The target is an F-box/kelch-repeat protein of the At3g06240 family from Cajanus cajan, possibly a single domain of it.

Target sequence: MTITKPCIFVHQGCIGLYFGDSLHWISFNWQTNAYVILAYNLLDSKFYHLNIPGKVELEKYTLCCLRNIRDCLTFCTVMRDENWDYMVDIWEMKEYGVHTSWTKLTSMQVSNKFPGYMLPACSSDDSIIFVNNETGVLATWNARDETLEYRNFDHVV

Starting minibinder: MRRFRFPSNKQIVPEFDPETQIGYIRKYRLDEDGFWREIEDSLRVYRDFDEFLDDLARDIEELVRS

In silico complex, binder last:
């Protein structure tokens, strides 16, 4: 929380996320031997660490990323399932900078019908738009129904 | 309202290897196909951690002010 020596990024190829007044990356703190979020605050020109959601072990995930969904810093993980499916977990930091405010929004199993993974991209009203990171296939997720509705492949499913 | 303008097609990715104590700064551009590609000859290598952080901060500031 205090201004400390920033930690080291080791998650190769992780693209930064602009959120609020800071640029964020998924990084690795070699002093604590744990993954963290590295943030550079453009207002005060200082580096900070944020924790990732508790008990997330990054070596077990196929993919993880940071997003801005519903104006929350969002941590998304993908873990491949044994039956060609994968699990997508979505976490929201309800109060920016408050590590205990990480709240899991959803954990959903997605059928592996196409190359790539369905990841959250943006939000509209009470829906979250997912985009396949390789094919561009779109889907809408709604918290009321807790289902993915595919736009471009309805007749294929 | 002081909102920074972040380019949607450029990124800076820092790395500090804890075993070797060498820092790297790589720069990426989003290509027409939607893939991030490392910009040719953009790699900077650092053996001093404070120099690494100073240059990283400067590169980020330049990116958002362009």
């Amino acid at each position: 929380m205090t201004i400390t020596k920033p930690c080291i990024f080791v998650h190769q190829g992780c693209i930064g996320l602009y959120f609020g007044d800071s640029l964020h990356w998924i990084s690795f703190n070699w002093q604590t031997n744990a993954y963290v979020i590295l943030a550079y605050n453009l207002l005060d020109s200082k580096f900070y660490h944020l924790n990732i959601p508790g008990k997330v072990e990054l070596e077990k995930y196929t993919l993880c990323c940071l997003r801005n969904i519903r104006d929350c810093l969002t941590f998304c993980t993908v873990m491949r399932d044994e039956n060609w499916d994968y699990m997508v977990d979505i976490w929201e930091m309800k109060e920016y900078g408050v590590h205990t405010s990480w709240t899991k929004l959803t954990s959903m199993q997605v059928s592996n019908k196409f190359p790539g993974y369905m990841l959250p991209a943006c939000s509209s009203d009470d829906s979250i738009i997912f985009v396949n990171n390789e094919t561009g296939v779109l889907a809408t997720w709604n918290a009321r129904d807790e289902t993915l509705e595919y736009r471009n492949f309805d007749h294929v499913v | 309202m002081r909102r920074f303008r972040f380019p949607s097609n450029k990124q800076i990715v820092p790395e500090f290897d804890p075993e070797t104590q060498i820092g790297y700064i790589r720069k990426y551009r989003l290509d027409e196909d939607g893939f991030w590609r490392e910009i040719e000859d953009s790699l900077r290598v650092y053996r001093d951690f404070d120099e690494f952080l100073d240059d990283l901060a400067r590169d980020i500031e330049e990116l958002v002010r362009s």

All structures and changes in binding described here come from prediction, not experiment.

## Mutant 1: positions 13, 33 and 41

The binder's V13, in its first strand, rests against target I15, while its loop residues D33 and D41 make no lasting contact. How does V13->S/D33->N/D41->G compare with the parent, meaning the best design so far?

Result: The mutant is computed to be favorable and becomes the parent. S13 hydrogen-bonds to the backbone of target C14, and binder A57 gains contact with target F47. N33 and G41 stay off the interface. The serine's bond is a plausible cause, though the swaps are not tested separately.

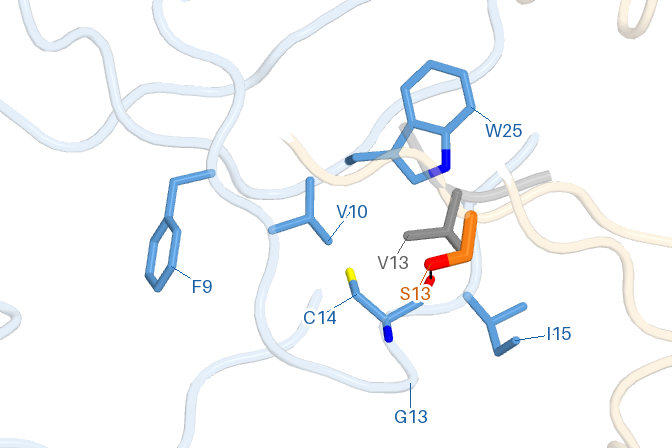
V13->S near target C14 and I15, with the old side chain gray, the new one orange and target residues blue. These views use one predicted model apiece and draw its polar contacts as dashes; a bond that most other predictions lack is treated as absent in the text.

## Mutant 2: positions 18 and 49

Binder P18, in a loop, grazes target F9, and F49, in the helix, lies against target K5, P6 and I8. What does P18->L/F49->M do?

Result: The pair is computed to be unfavorable, so the parent stays. L18 reaches target W30, but M49 holds no steady contact. A flexible methionine may be a poor substitute for a broad ring here.

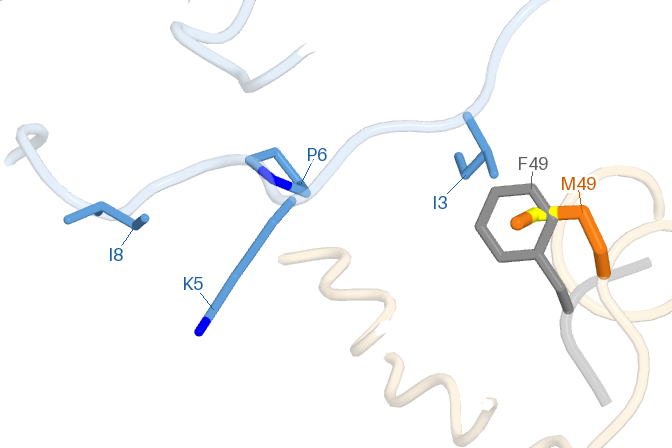
F49->M with target I3, K5, P6 and I8.

## Mutant 3: positions 16, 18 and 56

The binder's strand residue F16 touches target C7 and I8, its P18 brushes target F9, and its helix residue L56 meets target F47. How does F16->I/P18->Q/L56->F fare?

Result: This combination is computed to be strongly unfavorable and is dropped. The mutant cannot be placed reliably on the target. Losing a ring at 16 or adding bulk at 56 could matter, but no single swap can be blamed.

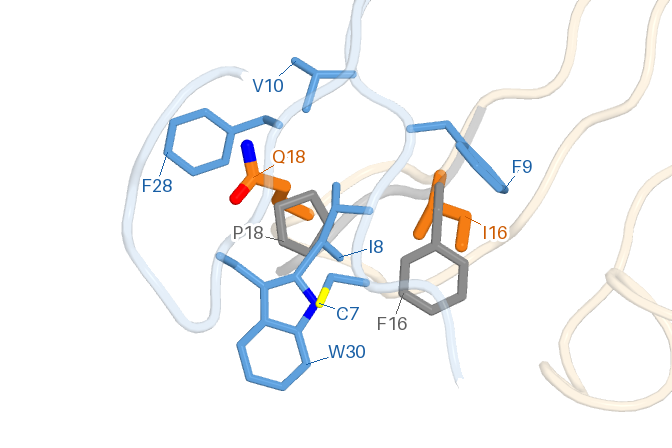
F16->I/P18->Q with target C7, I8, F9 and W30.

## Mutant 4: positions 13 and 61

Binder S13 bonds to the backbone of target C14. E61, on the helix, lies against target Y40 and hydrogen-bonds to it and to target S45. What follows from S13->L/E61->M?

Result: The effect is computed to be strongly unfavorable, with no trustworthy binding position, and the parent is kept. Both swaps replace hydrogen-bonding side chains with hydrophobic ones, which may leave polar groups on the target unpartnered.

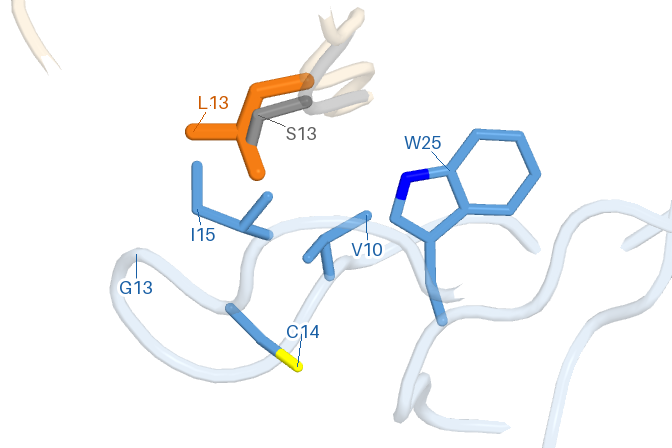
S13->L beside target G13, C14 and I15.

## Mutant 5: position 6

F6, in the binder's N-terminal loop, sits against target Y18 and L23. What happens with F6->L?

Result: Leucine is computed to be unfavorable and is not kept. It touches the same residues, and binder F4 gains contact with target Y18, but binder Q11 and Y28 stop resting against target G16 and I15, respectively. The smaller side chain probably fills this spot less well than a flat ring.

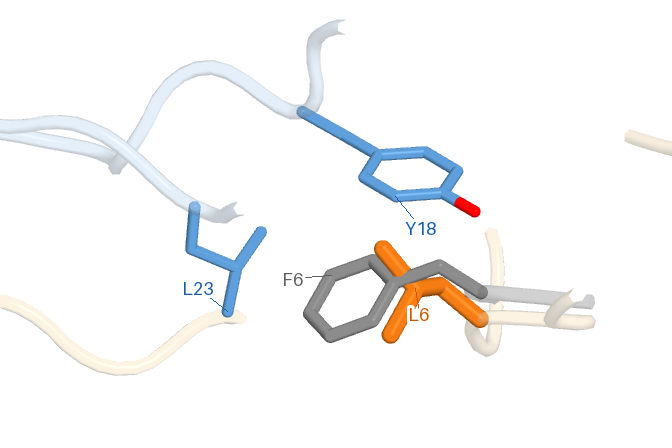
F6->L with target Y18 and L23.

## Mutant 6: positions 4 and 6

Binder F4 covers target L42 and L43, and its backbone hydrogen-bonds to target Y18. Nearby, binder F6 contacts target Y18 and L23. Where does F4->Q/F6->A lead?

Result: Removing both rings is computed to be strongly unfavorable, and the parent stands. No dependable arrangement of the complex emerges. A polar glutamine and a tiny alanine presumably leave too little hydrophobic surface to anchor the loop.

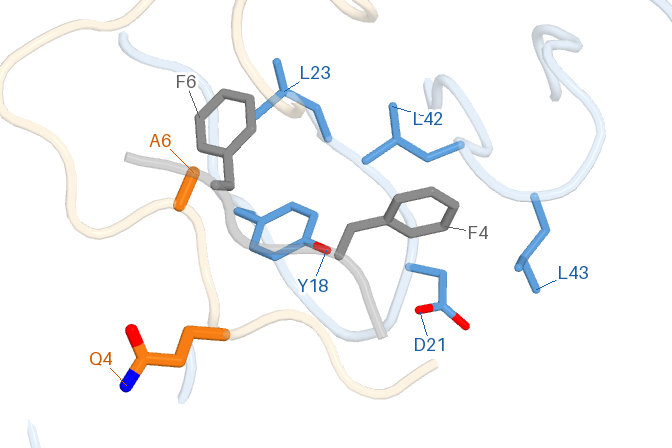
F4->Q/F6->A, laid onto the parent's pose, with target Y18, L23, L42 and L43.

## Mutant 7: position 49

The binder's F49 lies along target K5, P6 and I8. What is the effect of F49->Y?

Result: Tyrosine is computed to be favorable, making this the new parent. Y49 stays against target K5 and P6 and adds a hydrogen bond to the P6 backbone. Its contact with target I8 lapses, as does that of binder A57 with target F47. The gain likely comes from keeping a ring while adding a hydroxyl within reach of the target's main chain.

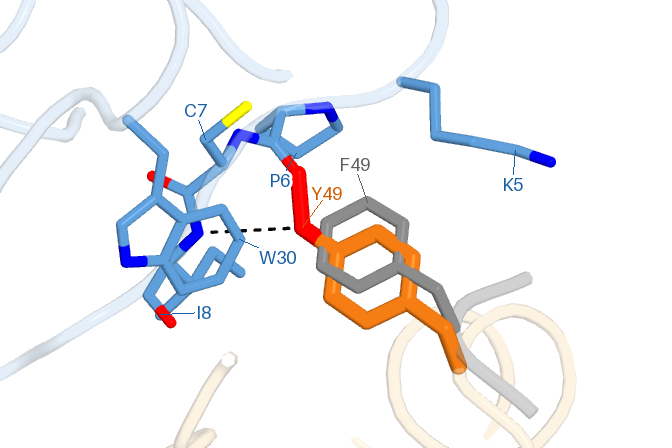
F49->Y near target K5, P6, I8 and W30.

## Mutant 8: positions 52 and 53

On the binder's helix, F52 touches target I8, and L53 touches target P6 and F47. How does the interface respond to F52->W/L53->W?

Result: The double tryptophan is computed to be strongly unfavorable and is discarded. W52 only skims target I8, while W53 spreads over target I3, K5, P6, I8 and F47 and hydrogen-bonds to the T4 backbone. These added contacts do not explain the loss, though neighboring bulky rings may strain the fit.

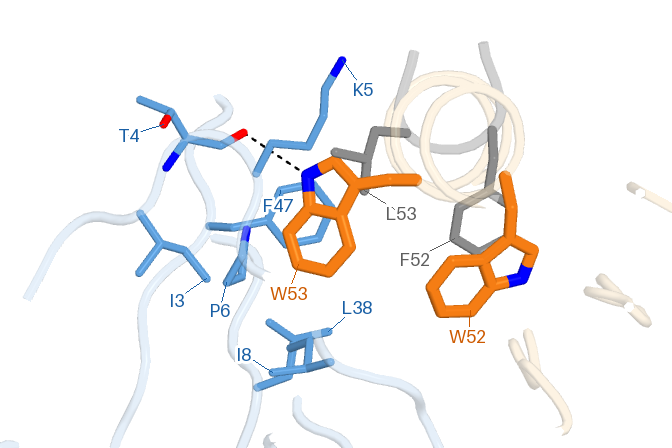
F52->W/L53->W with target T4, P6, I8 and F47.

## Mutant 9: position 6

Binder F6 still rests on target Y18 and L23. What does adding a hydroxyl through F6->Y do?

Result: The swap is computed to be strongly unfavorable, so phenylalanine remains. Y6 has the same neighbors, and the contacts offer no explanation. One possibility is that the hydroxyl is crowded or buried without a partner, as it gains no hydrogen bond to the target.

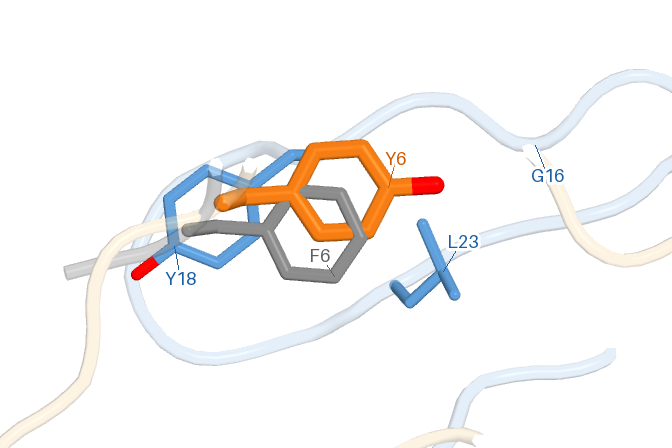
F6->Y with target G16, Y18 and L23.

## Mutant 10: positions 4 and 60

The binder's F4 lies on target L42 and L43, and its helix residue I60 nestles among target L23, W25 and Y40. What comes of F4->L/I60->F?

Result: Although both positions stay hydrophobic, the mutant is computed to be strongly unfavorable and is set aside. Its placement on the target is uncertain. A ring at 60 may be too large for the space, but the smaller residue at 4 could also contribute.

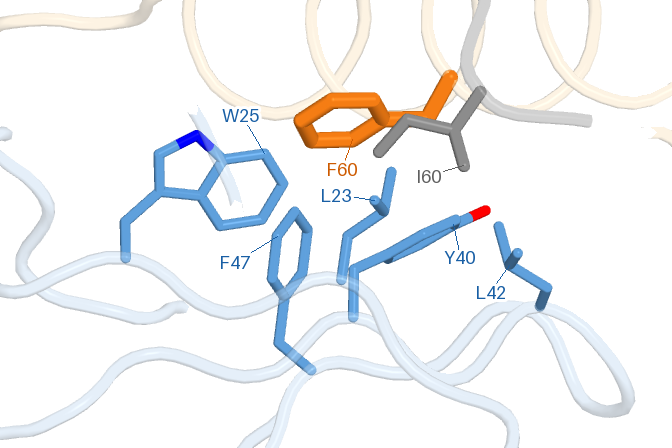
I60->F among target L23, W25 and Y40.

## Mutant 11: positions 11 and 47

Binder Q11, in the first strand, touches target I15 and G16 and hydrogen-bonds to the G16 backbone. The binder's loop residue R47 has no stable contact. How does Q11->S/R47->D compare?

Result: These swaps are computed to be favorable, and both pass into the new parent. S11 keeps the bond to target G16, and binder I12 gains a backbone-to-backbone hydrogen bond with that same residue. A shorter side chain may let the main chains draw closer. D47 stays off the interface, though its charge reversal could play a part.

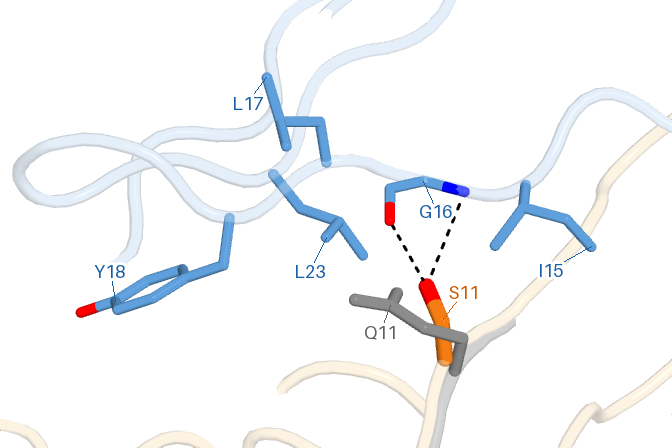
Q11->S beside target I15, G16 and Y18.

## Mutant 12: position 53

In this parent, binder L53 contacts target F47. What does L53->F bring?

Result: The swap is computed to be about neutral, and leucine stays. F53 retains target F47 and also reaches target P6 and I8. The site seems to have room for a phenyl ring without rewarding the extra contact.

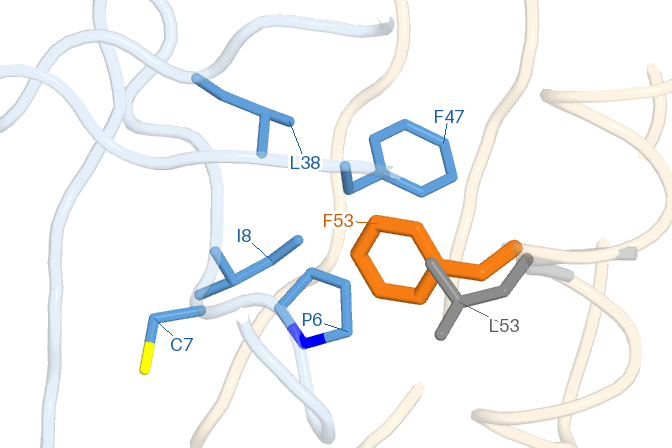
L53->F with target P6, I8 and F47.

## Mutant 13: positions 6, 52 and 56

Binder F6 meets target Y18 and L23, F52 lightly touches target F9, and L56 leans on target F47. What happens under F6->Y/F52->Y/L56->H?

Result: Together they are computed to be strongly unfavorable, and none is kept. The binder shifts: Y6 retains only target L23, Y52 meets target W30, and H56 touches target W25 and F47. Binder D17 gains a salt bridge to target K60, but the hydrogen bonds from binder I12 to target G16 and from binder Y49 to target P6 disappear. F6->Y is costly on its own in mutant 9, so it may account for much of this loss.

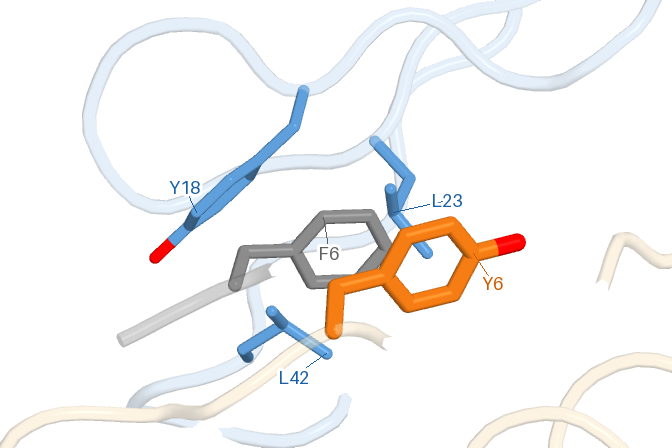
F6->Y with target Y18, L23 and L42.

## Mutant 14: positions 35, 52 and 61

F35, in the binder's third strand, grazes target N133, E134 and G136. Binder F52 brushes target F9, and E61 bonds to target Y40 and S45. What does F35->Y/F52->E/E61->S change?

Result: The net effect is computed to be roughly neutral, leaving the parent in place. Y35 and S61 have no steady contacts, and E52 just reaches target W30. The binder shifts, losing its hydrogen bonds to target C14 and G16, while its F16 and P18 gain target F28 and its Y49 gains target N29. These new contacts may offset the losses.

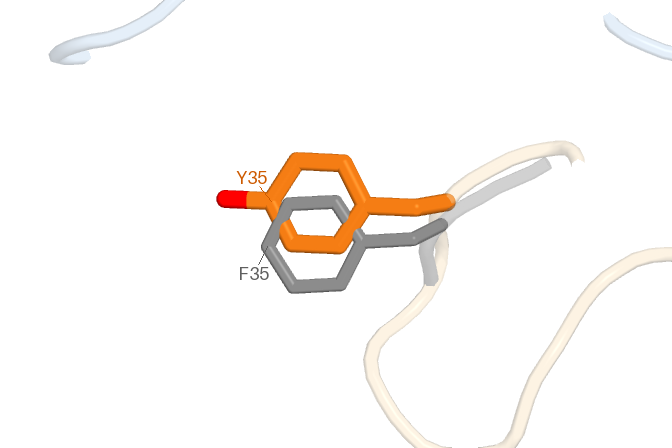
F35->Y, with the parent laid onto the mutant's pose and no target residue near enough to draw.

## Mutant 15: positions 16, 49 and 61

Binder F16 and Y49 both touch target W30 in this parent, and Y49 bonds to the backbone of target P6. Binder E61 bonds to target Y40 and S45. How does F16->I/Y49->R/E61->Q fare?

Result: This mutant is computed to be strongly unfavorable and goes no further. It adopts a different pose, with I16 against target F28 and W30, R49 against W30 without the P6 bond, and Q61 bonded only to target Y40. Since mutant 14 tolerates losing E61, the missing rings are the likelier cause, though neither is isolated here.

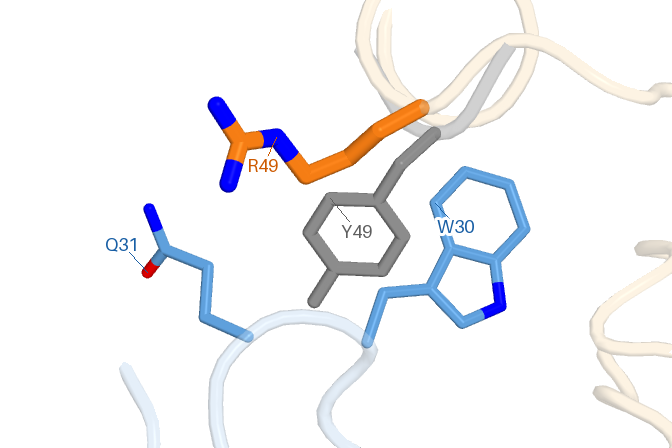
Y49->R near target W30 and Q31, with the parent laid onto the mutant's pose.

## Mutant 16: position 49

Binder Y49 rests on target W30 and bonds to the backbone of target P6. What is the effect of Y49->T?

Result: Threonine is computed to be unfavorable, so tyrosine is retained. T49 touches target W30 but loses the P6 bond. The binder shifts, and its I12, S13 and Y28 lose their links to target G16, C14 and I15, respectively. A hydroxyl alone seems insufficient without the ring's reach and bulk.

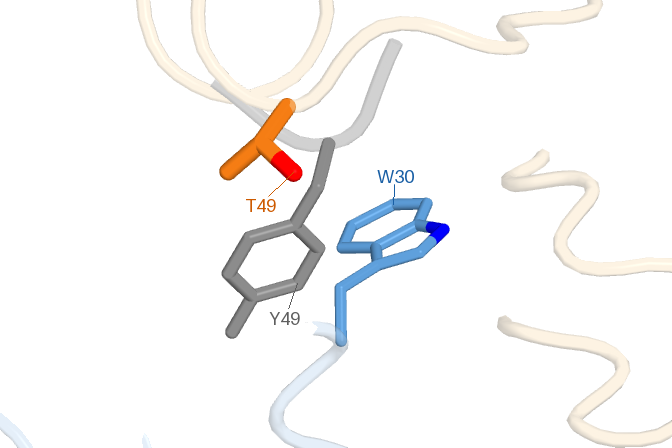
Y49->T near target W30, with the parent laid onto the mutant's pose.

## Mutant 17: position 4

Binder F4 sits against target L42 and L43. What does F4->Y do?

Result: The change is computed to be essentially neutral and is not adopted. Y4 keeps target L42 and hydrogen-bonds to target D21, but loses L43. Binder F6 trades target L23 for D21 and L42, and binder P7 meets target Y18. The hydroxyl finds a partner here, which may balance the lost hydrophobic contact.

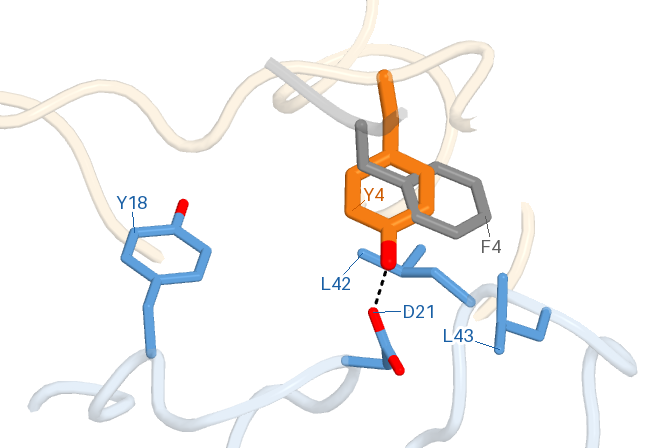
F4->Y with target Y18, D21, L42 and L43.

## What this target wants

The best design is mutant 11, which carries Q11->S/V13->S/D33->N/D41->G/R47->D/F49->Y. It is computed to be far more favorable than the start, with a confidently modelled interface.

Final sequence: MRRFRFPSNKSISPEFDPETQIGYIRKYRLDENGFWREIEGSLRVYDDYDEFLDDLARDIEELVRS

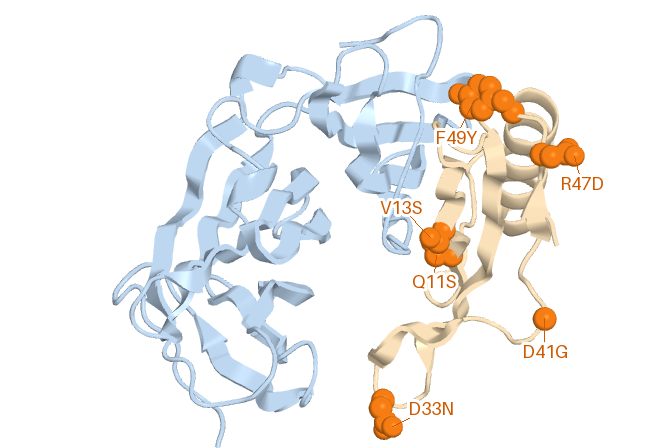
The final complex, with the target pale blue, the binder pale orange and side chains that differ from the start as orange spheres.

The predictions favor rings in the binder's N-terminal loop: phenylalanine at 6, against target Y18 and L23, and phenylalanine or tyrosine at 4, by target L42. Along the first strand, they favor serines at 11 and 13, which bond to the backbone of target G16 and C14, although both arrive alongside other swaps. Binder P14 rests on target W25, F16 and P18 on target W30, and Y28 and W36 on target I15.

On the binder's helix, they favor tyrosine at 49, bonded to the backbone of target P6, and accept leucine or phenylalanine at 53. The best design keeps binder L56 against target F47, I60 among target L23, W25 and Y40, and V64 on target L42. Binder E61 bonds to target Y40 and S45, but can be replaced in at least one combination.

The predictions argue against leucine or tyrosine at binder position 6, nonaromatic residues at 49 and paired tryptophans at 52 and 53. Isoleucine at 16, leucine at 13 and rings at 56 or 60 also call for caution, though they are tested only in combinations.